Q: What is the target?

A: It is RsmD from Lactobacillus acetotolerans, the methyltransferase that modifies guanine 966 of 16S rRNA.

Q: The binder is a nanobody, and both chains are numbered sequentially, with no antibody numbering scheme.

Target: MRIISGKYAKRNLYTLKSRKTRPTSDKVKESLFNSLGQFFNGGQVLDLYGGSGALGIEAVSRGCEHATIVDINYAAVEVIRKNVALTKENKRFSVYKMSSNTALNYFAKKALKFDLIFLDPPYAKQKIATDMKKMDELNLLNEKAIVVAETDDETELGAIPDFSLIKDHHLGKTIVRIYRKGN

Starting binder: QVQLVESGGGLVQAGDSLRLSCAASGRSFSSYAMAWFRQAPGKEREFVAAISASGGSTYYADSVRGRFTISKDNAKNTVNLRMNSLKSEDTAIYYCAAIQSSINLLTPHPEFYDYWGQGTQVTVSS

Computed backbone of the complex, before any changes:
Amino acid sequence: MRIISGKYAKRNLYTLKSRKTRPTSDKVKESLFNSLGQFFNGGQVLDLYGGSGALGIEAVSRGCEHATIVDINYAAVEVIRKNVALTKENKRFSVYKMSSNTALNYFAKKALKFDLIFLDPPYAKQKIATDMKKMDELNLLNEKAIVVAETDDETELGAIPDFSLIKDHHLGKTIVRIYRKGN
Amino acid sequence: QVQLVESGGGLVQAGDSLRLSCAASGRSFSSYAMAWFRQAPGKEREFVAAISASGGSTYYADSVRGRFTISKDNAKNTVNLRMNSLKSEDTAIYYCAAIQSSINLLTPHPEFYDYWGQGTQVTVSS
């Protein structure tokens, strides 16, 4: 997997060997970011199910200020830290080994707010709607924050209070949904 | 919230230049990324150019790159589109659009834009 665009473009990322974690493919990542836009100008990123860190790192490559990348899996966190080191801009990243639930509570206690959020959990255990509601309840989202959710093609998320669905994309067996907080 | 009014459209000859202006009223103009879209008769609205809230980053459709220049003046609350080397294919209604996003997204996708002007007609005769 490689960084597609921005200041880190063409760098190859280390990937996970474990079958427990499914990394976003280059094709899905490219389509996801094409659906958002070419470049971003600032903002705080949360990559709540980091995997290799590919989504969070790509967002900073394209102009976001900082990415907080979370994964519960120790091997994933080691890969994320290696990939962050490849950027030579470690100060633009914060990496945590935590469950998603623990991480959200911790960030709320620190009064953090996020502008672009990636939710790419393992498909069988996805709780995206719950994560979105929790982030809203904990005041973790700036107004007009964008949430990008990745699921398999069998997943229905329904309407999620206080979020508007802007786009969805069916990419083979993957659905990428883009939400914005507020109307 | 912001209200947008385009001006500067008109009838010109191929090869001519034209400058469109979009005046914004309302609060926090400096926080909006801005874009121009256009729509020819019988066609869908298409992206022309976008500019970041600060005015420092721009993005252009391939069909206009090198000919059109978008600029933003936060002191005057305006966004401008200078159009050089106009072609008959540039004939369209031109719309100014605005998005407020915490990441100041530069996007060609019209569904992200919350505010739109009424449009100004540009007609390029051969």

Where is the site?

A: It spans the target's helix residues N34 to L36, the following loop through G43, strand residues including L116, I146, I166, K167, I178 and R180, and nearby loop residues such as D115 and K144. All structures and binding outcomes here are predicted, and none are measured.

Q: Each design changes the reference, the best binder so far, initially the starting one. Are L105R, T107A and E111Q, all in CDR3, likely to hurt the interaction?

A: Yes, they likely hurt it badly, and no reliable pose emerges. In the reference, L105 rests on the target's L36 and F40, T107 hydrogen-bonds to the L36 backbone, and E111 forms a salt bridge with target K167. The changes put a charge on a hydrophobic patch and remove a hydroxyl and an acid, so any could be responsible.

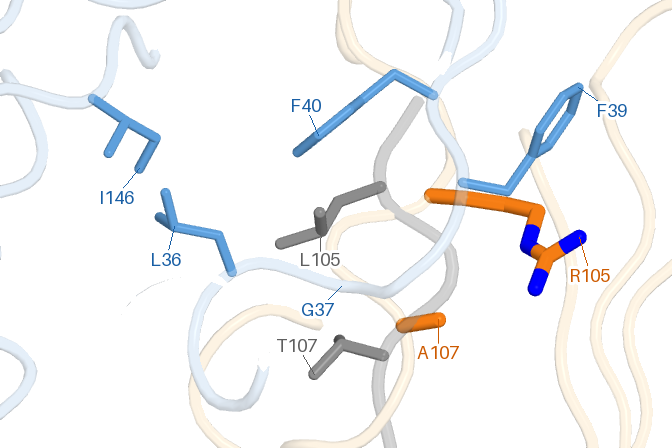
L105R and T107A near target L36 and F40, with old side chains gray, new ones orange and target residues blue. These views use one predicted model apiece and draw its polar contacts as dashes; the text goes by what most predictions agree on, which may be fewer bonds.

Q: Would you expect N104G and H109F, in CDR3, to destabilise the complex?

A: No, the complex is likely stabilised, and this becomes the reference. H109 hydrogen-bonds to target K167 and the N34 backbone. F109 instead lies against N34, S35, L36 and K167, suggesting that a nonpolar ring suits this spot. G104 gives up packing on target N41 and may let the loop bend more easily, while binder D114 gains a salt bridge with target K144. Neither change can be credited alone.

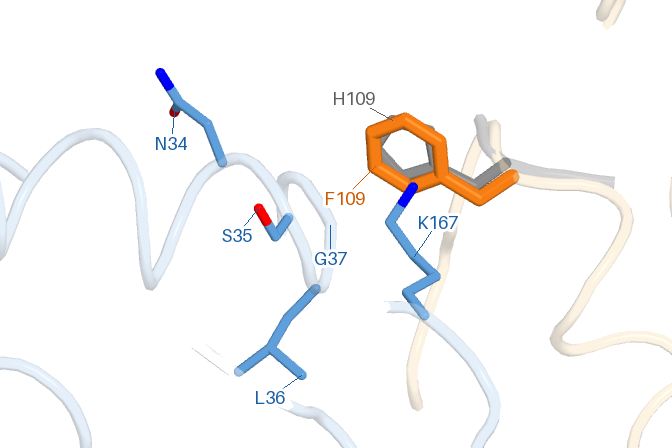
H109F beside target N34, S35, L36 and K167.

Q: Assess whether F109Y with F112L, in CDR3, is likely to gain or lose affinity.

A: It is likely to lose a great deal, and its placement is uncertain. F112 covers the target's L36, I166, K167 and I178, a largely hydrophobic surface that leucine may fill less well. Tyrosine adds a hydroxyl that may not fit where F109 packs.

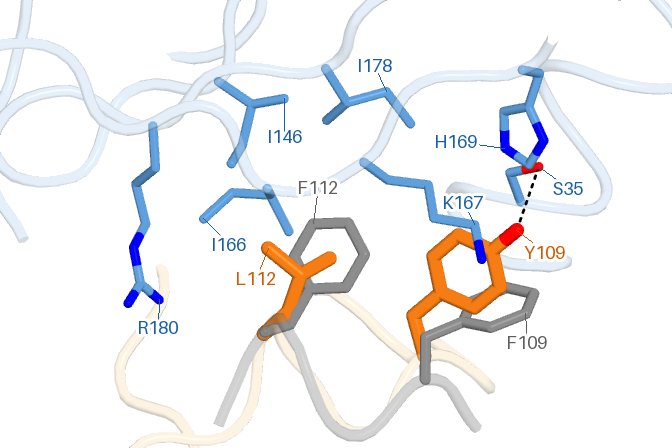
F112L and F109Y near target S35, I166, K167 and I178.

Q: Explain what Y59G in CDR2, with I99V and L106F in CDR3, does to binding.

A: It is predicted to impair binding severely. Glycine loses Y59's packing on target Q38, while position 99 only grazes target R180 either way. F106 leans on target G37 and F39 but lacks L106's backbone hydrogen bonds to Q38 and F39. Binder T107 also loses its hydrogen bond, so the larger ring may shift the loop.

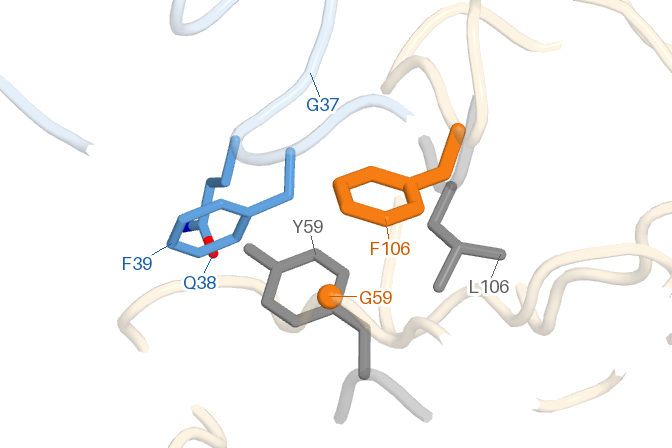
L106F and Y59G beside target G37, Q38 and F39.

Q: Are G55S and S57R in CDR2, with F112E, expected to increase affinity?

A: No; a large decrease is expected, with no dependable pose. Neither G55 nor S57 has a steady target contact in the reference. F112E is the natural suspect, since it puts a carboxylate among the target's leucine and isoleucines.

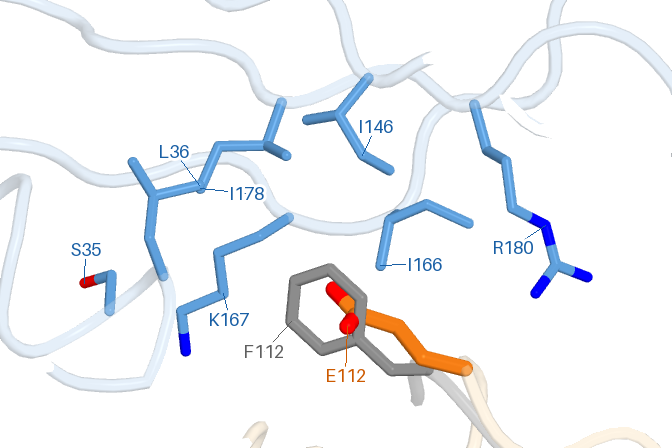
F112E near target L36, I166 and I178.

Q: What's the binding outcome of Y59V with the CDR3 change I103T?

A: A steep predicted reduction, and the binder cannot be placed reliably. I103 nestles against target F40, D115 and L116, with a backbone hydrogen bond to N41. Threonine is smaller and more polar, probably a poorer fit, and valine may not reach target Q38 as Y59 does.

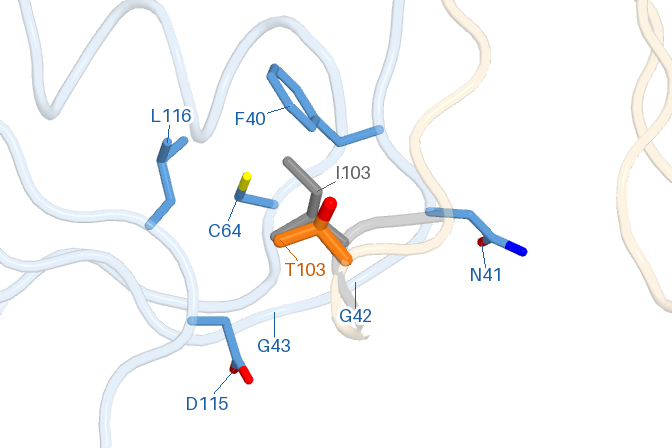
I103T near target F40, N41, D115 and L116.

Q: Are G104E and D114W, in CDR3, likely to hurt the interaction?

A: Yes, probably severely, leaving no trustworthy pose. Tryptophan cannot make D114's salt bridges with target K144 and R180. Glutamate also adds bulk and charge where G104 skims the target loop from F39 to N41.

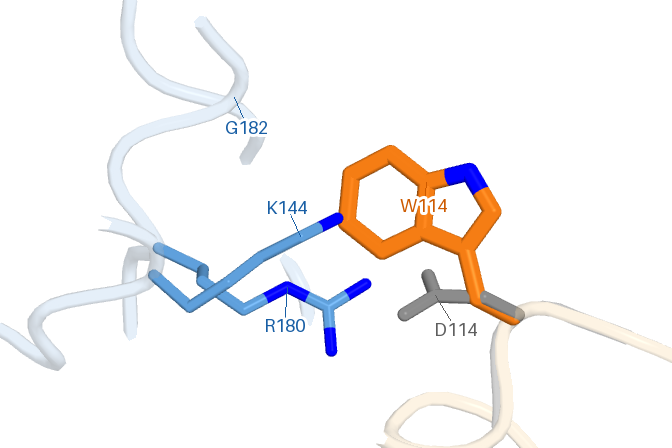
D114W, laid onto the reference pose, near target K144 and R180.

Q: Would you expect S102D and F112K, in CDR3, to destabilise the complex?

A: Yes, it is likely much less stable, and the pose is unresolved. S102 hydrogen-bonds to target D115, which an aspartate would probably repel. Lysine replaces F112's ring with a positive charge near target K167 and R180, another possible repulsion.

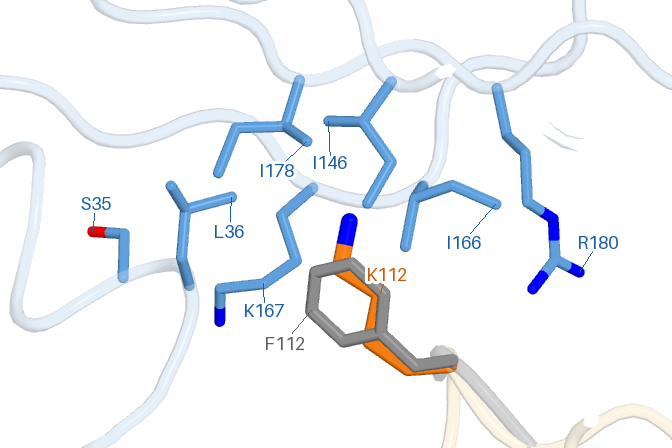
F112K, laid onto the reference pose, near target I166, K167 and R180.

Q: Assess whether G104E with F112I is likely to gain or lose affinity.

A: It is likely to lose heavily, with no settled pose. Isoleucine keeps position 112 hydrophobic, but its branched shape may not match the surface under the flat ring. G104E also appears in an earlier large loss, so it remains a suspect.

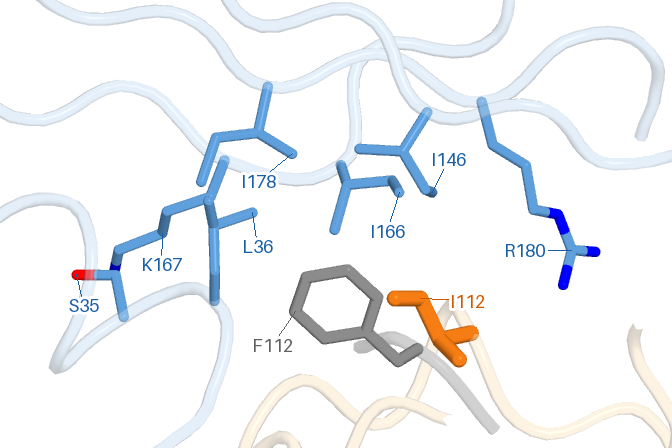
F112I near target L36, I166 and I178.

Q: Explain what L105F with L106F does to binding.

A: It is expected to impair binding greatly, and no clear pose is found. L105 sits on target F40, and L106 pairs its backbone with target Q38 and F39. Neighbouring rings may crowd this close approach, despite preserving its hydrophobic character.

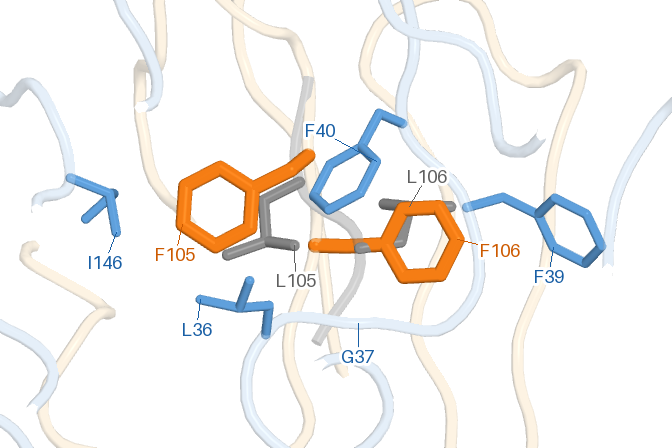
L105F and L106F near target L36, F39 and F40.

Q: Are G104Q, F109E and E111I expected to increase affinity?

A: No; a decrease is expected. Q104 packs on target N41. E109 forms a salt bridge with target K167 but loses the ring's contacts with N34 and L36, and I111 trades K167 for I166. Binder I103 also slips off target L116, and F112 off L36. The new contacts apparently do not repay the lost packing.

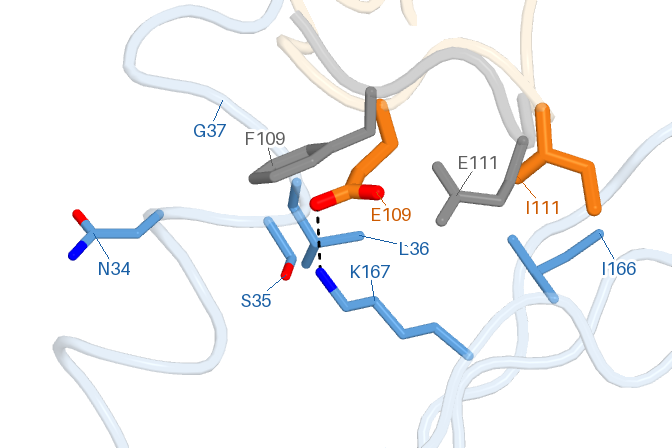
F109E and E111I near target S35, I166 and K167.

Q: What's the binding outcome of Y59L with L106M?

A: No meaningful shift is predicted, so the reference stays. L59 loses steady contact with target Q38, and M106 only brushes target L36 and G37, without L106's backbone bonds. Binder T107's hydrogen bond goes too. These contacts seem dispensable here, so their loss alone hardly explains the drop in the Y59G design.

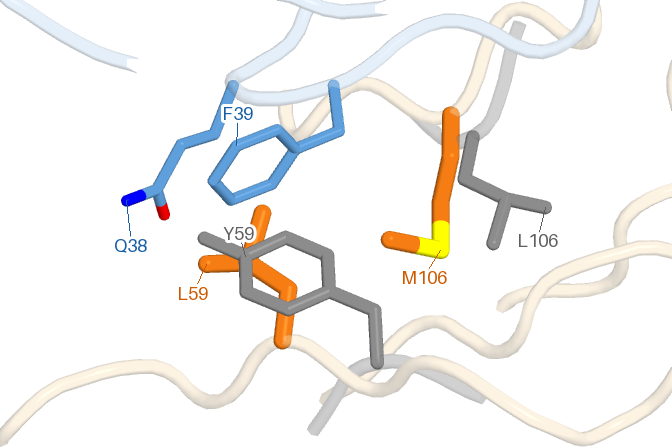
L106M and Y59L near target Q38 and F39.

Q: Are S31T in CDR1, S57R in CDR2 and Q100W in CDR3 likely to hurt the interaction?

A: No, they should actually help, by prediction, and all carry forward into the new reference. Q100 hardly reaches target K144, whereas W100 lies against E143 and K144, whose long side chains offer a surface for a broad ring. R57 gains packing on target F39, and position 31 still has no steady contact. Binder I103 also exchanges target D115 for C64. Added packing at 57 and 100 plausibly explains the gain, though neither is isolated.

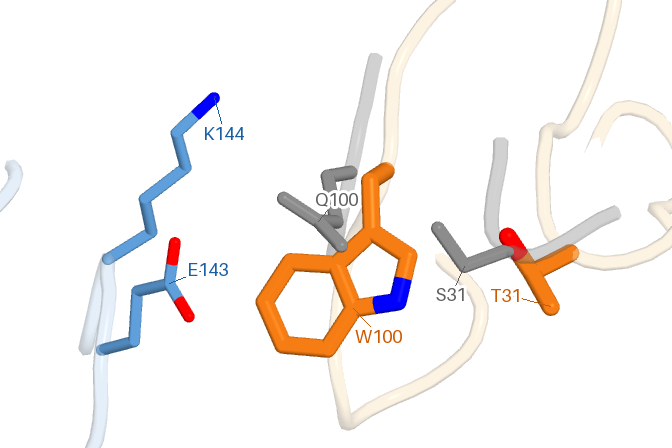
Q100W and S31T, shown with target E143 and K144.

Q: Would you expect L106N and F112A to destabilise the complex?

A: Yes, it is likely destabilised. Position 106 touches the target only lightly either way. A112 keeps the contact with target I166 and the backbone hydrogen bond to R180, but loses K167 and I178, while binder L105 leaves target F40. The drop is milder than in the other designs that replace F112, so ring loss may not be their whole story.

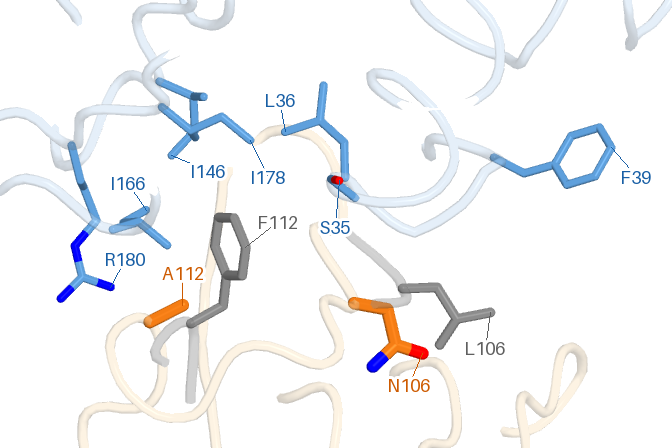
F112A and L106N near target F39, I166, I178 and R180.

Q: Assess whether R57W with T107R is likely to gain or lose affinity.

A: It is likely to lose substantially, and the pose is in doubt. T107 now hydrogen-bonds to the target's S35 backbone, a close contact that a long arginine may not manage. Tryptophan may also fit target F39 less readily than the flexible R57.

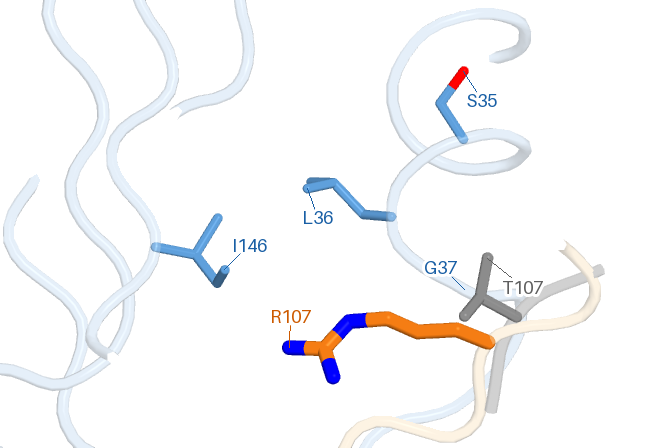
T107R beside target S35, L36 and G37.

Q: Explain what I103E, L105P and F109L do to binding.

A: They are predicted to impair it sharply, with no credible pose. Glutamate brings charge to I103's spot among target F40, C64 and L116. Proline constrains the backbone where L105 meets target L36 and F40, and leucine removes the ring lying on target S35 and K167.

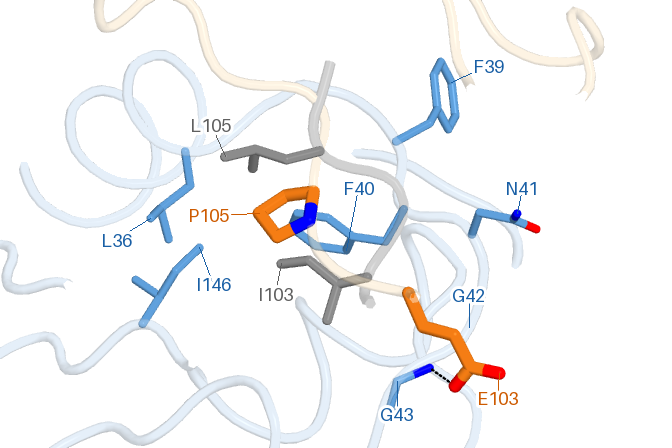
I103E and L105P near target L36, F40 and N41.

Q: Are I103Q, L106T and F109S expected to increase affinity?

A: No; a large decrease is expected. Q103 keeps target F40 and N41 and hydrogen-bonds to the D115 backbone, but loses C64 and L116. S109 hydrogen-bonds to the target's S35 backbone and loses K167, while T106 remains peripheral. Hydrogen bonds seem a poor substitute for nonpolar packing here.

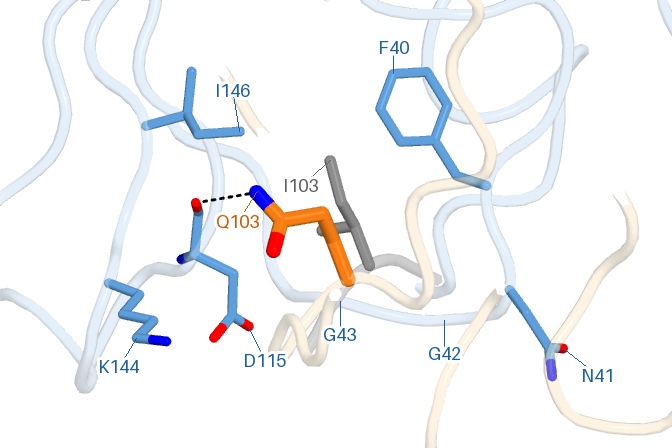
I103Q near target F40, N41 and D115.

Q: Which design is best overall?

A: The one carrying N104G and H109F plus S31T, S57R and Q100W. It is predicted to bind far better than the start, with moderate confidence in its interface.

Final binder: QVQLVESGGGLVQAGDSLRLSCAASGRSFSTYAMAWFRQAPGKEREFVAAISASGGRTYYADSVRGRFTISKDNAKNTVNLRMNSLKSEDTAIYYCAAIWSSIGLLTPFPEFYDYWGQGTQVTVSS

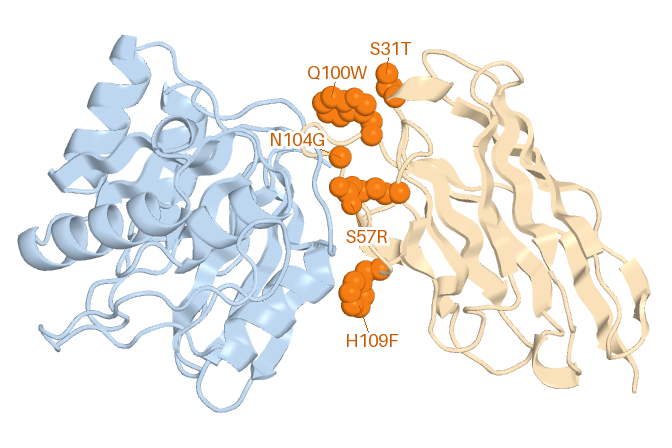
The final complex, with the target pale blue, the binder pale orange and changed side chains as orange spheres.

Q: What does this target want from a binder?

A: The predictions favor a CDR3 with a hydrophobic core: I103 on target F40, C64 and L116, L105 on L36 and F40, F109 on S35 and K167, and F112 on I166, K167 and I178. Around it, they favor small hydroxyl side chains at 102 and 107, bonding to target D115 and the S35 backbone, and acids at 111 and 114, pairing with target K167, K144 and R180. Glycine at 104 and added packing from W100 and R57 accompany the gains, while 59 and 106 tolerate leucine and methionine.

They disfavor charged or polar replacements in the core, losing the rings at 109 and 112, and extra bulk at 104 to 107. Because every design combines changes, these preferences for individual positions remain inferences.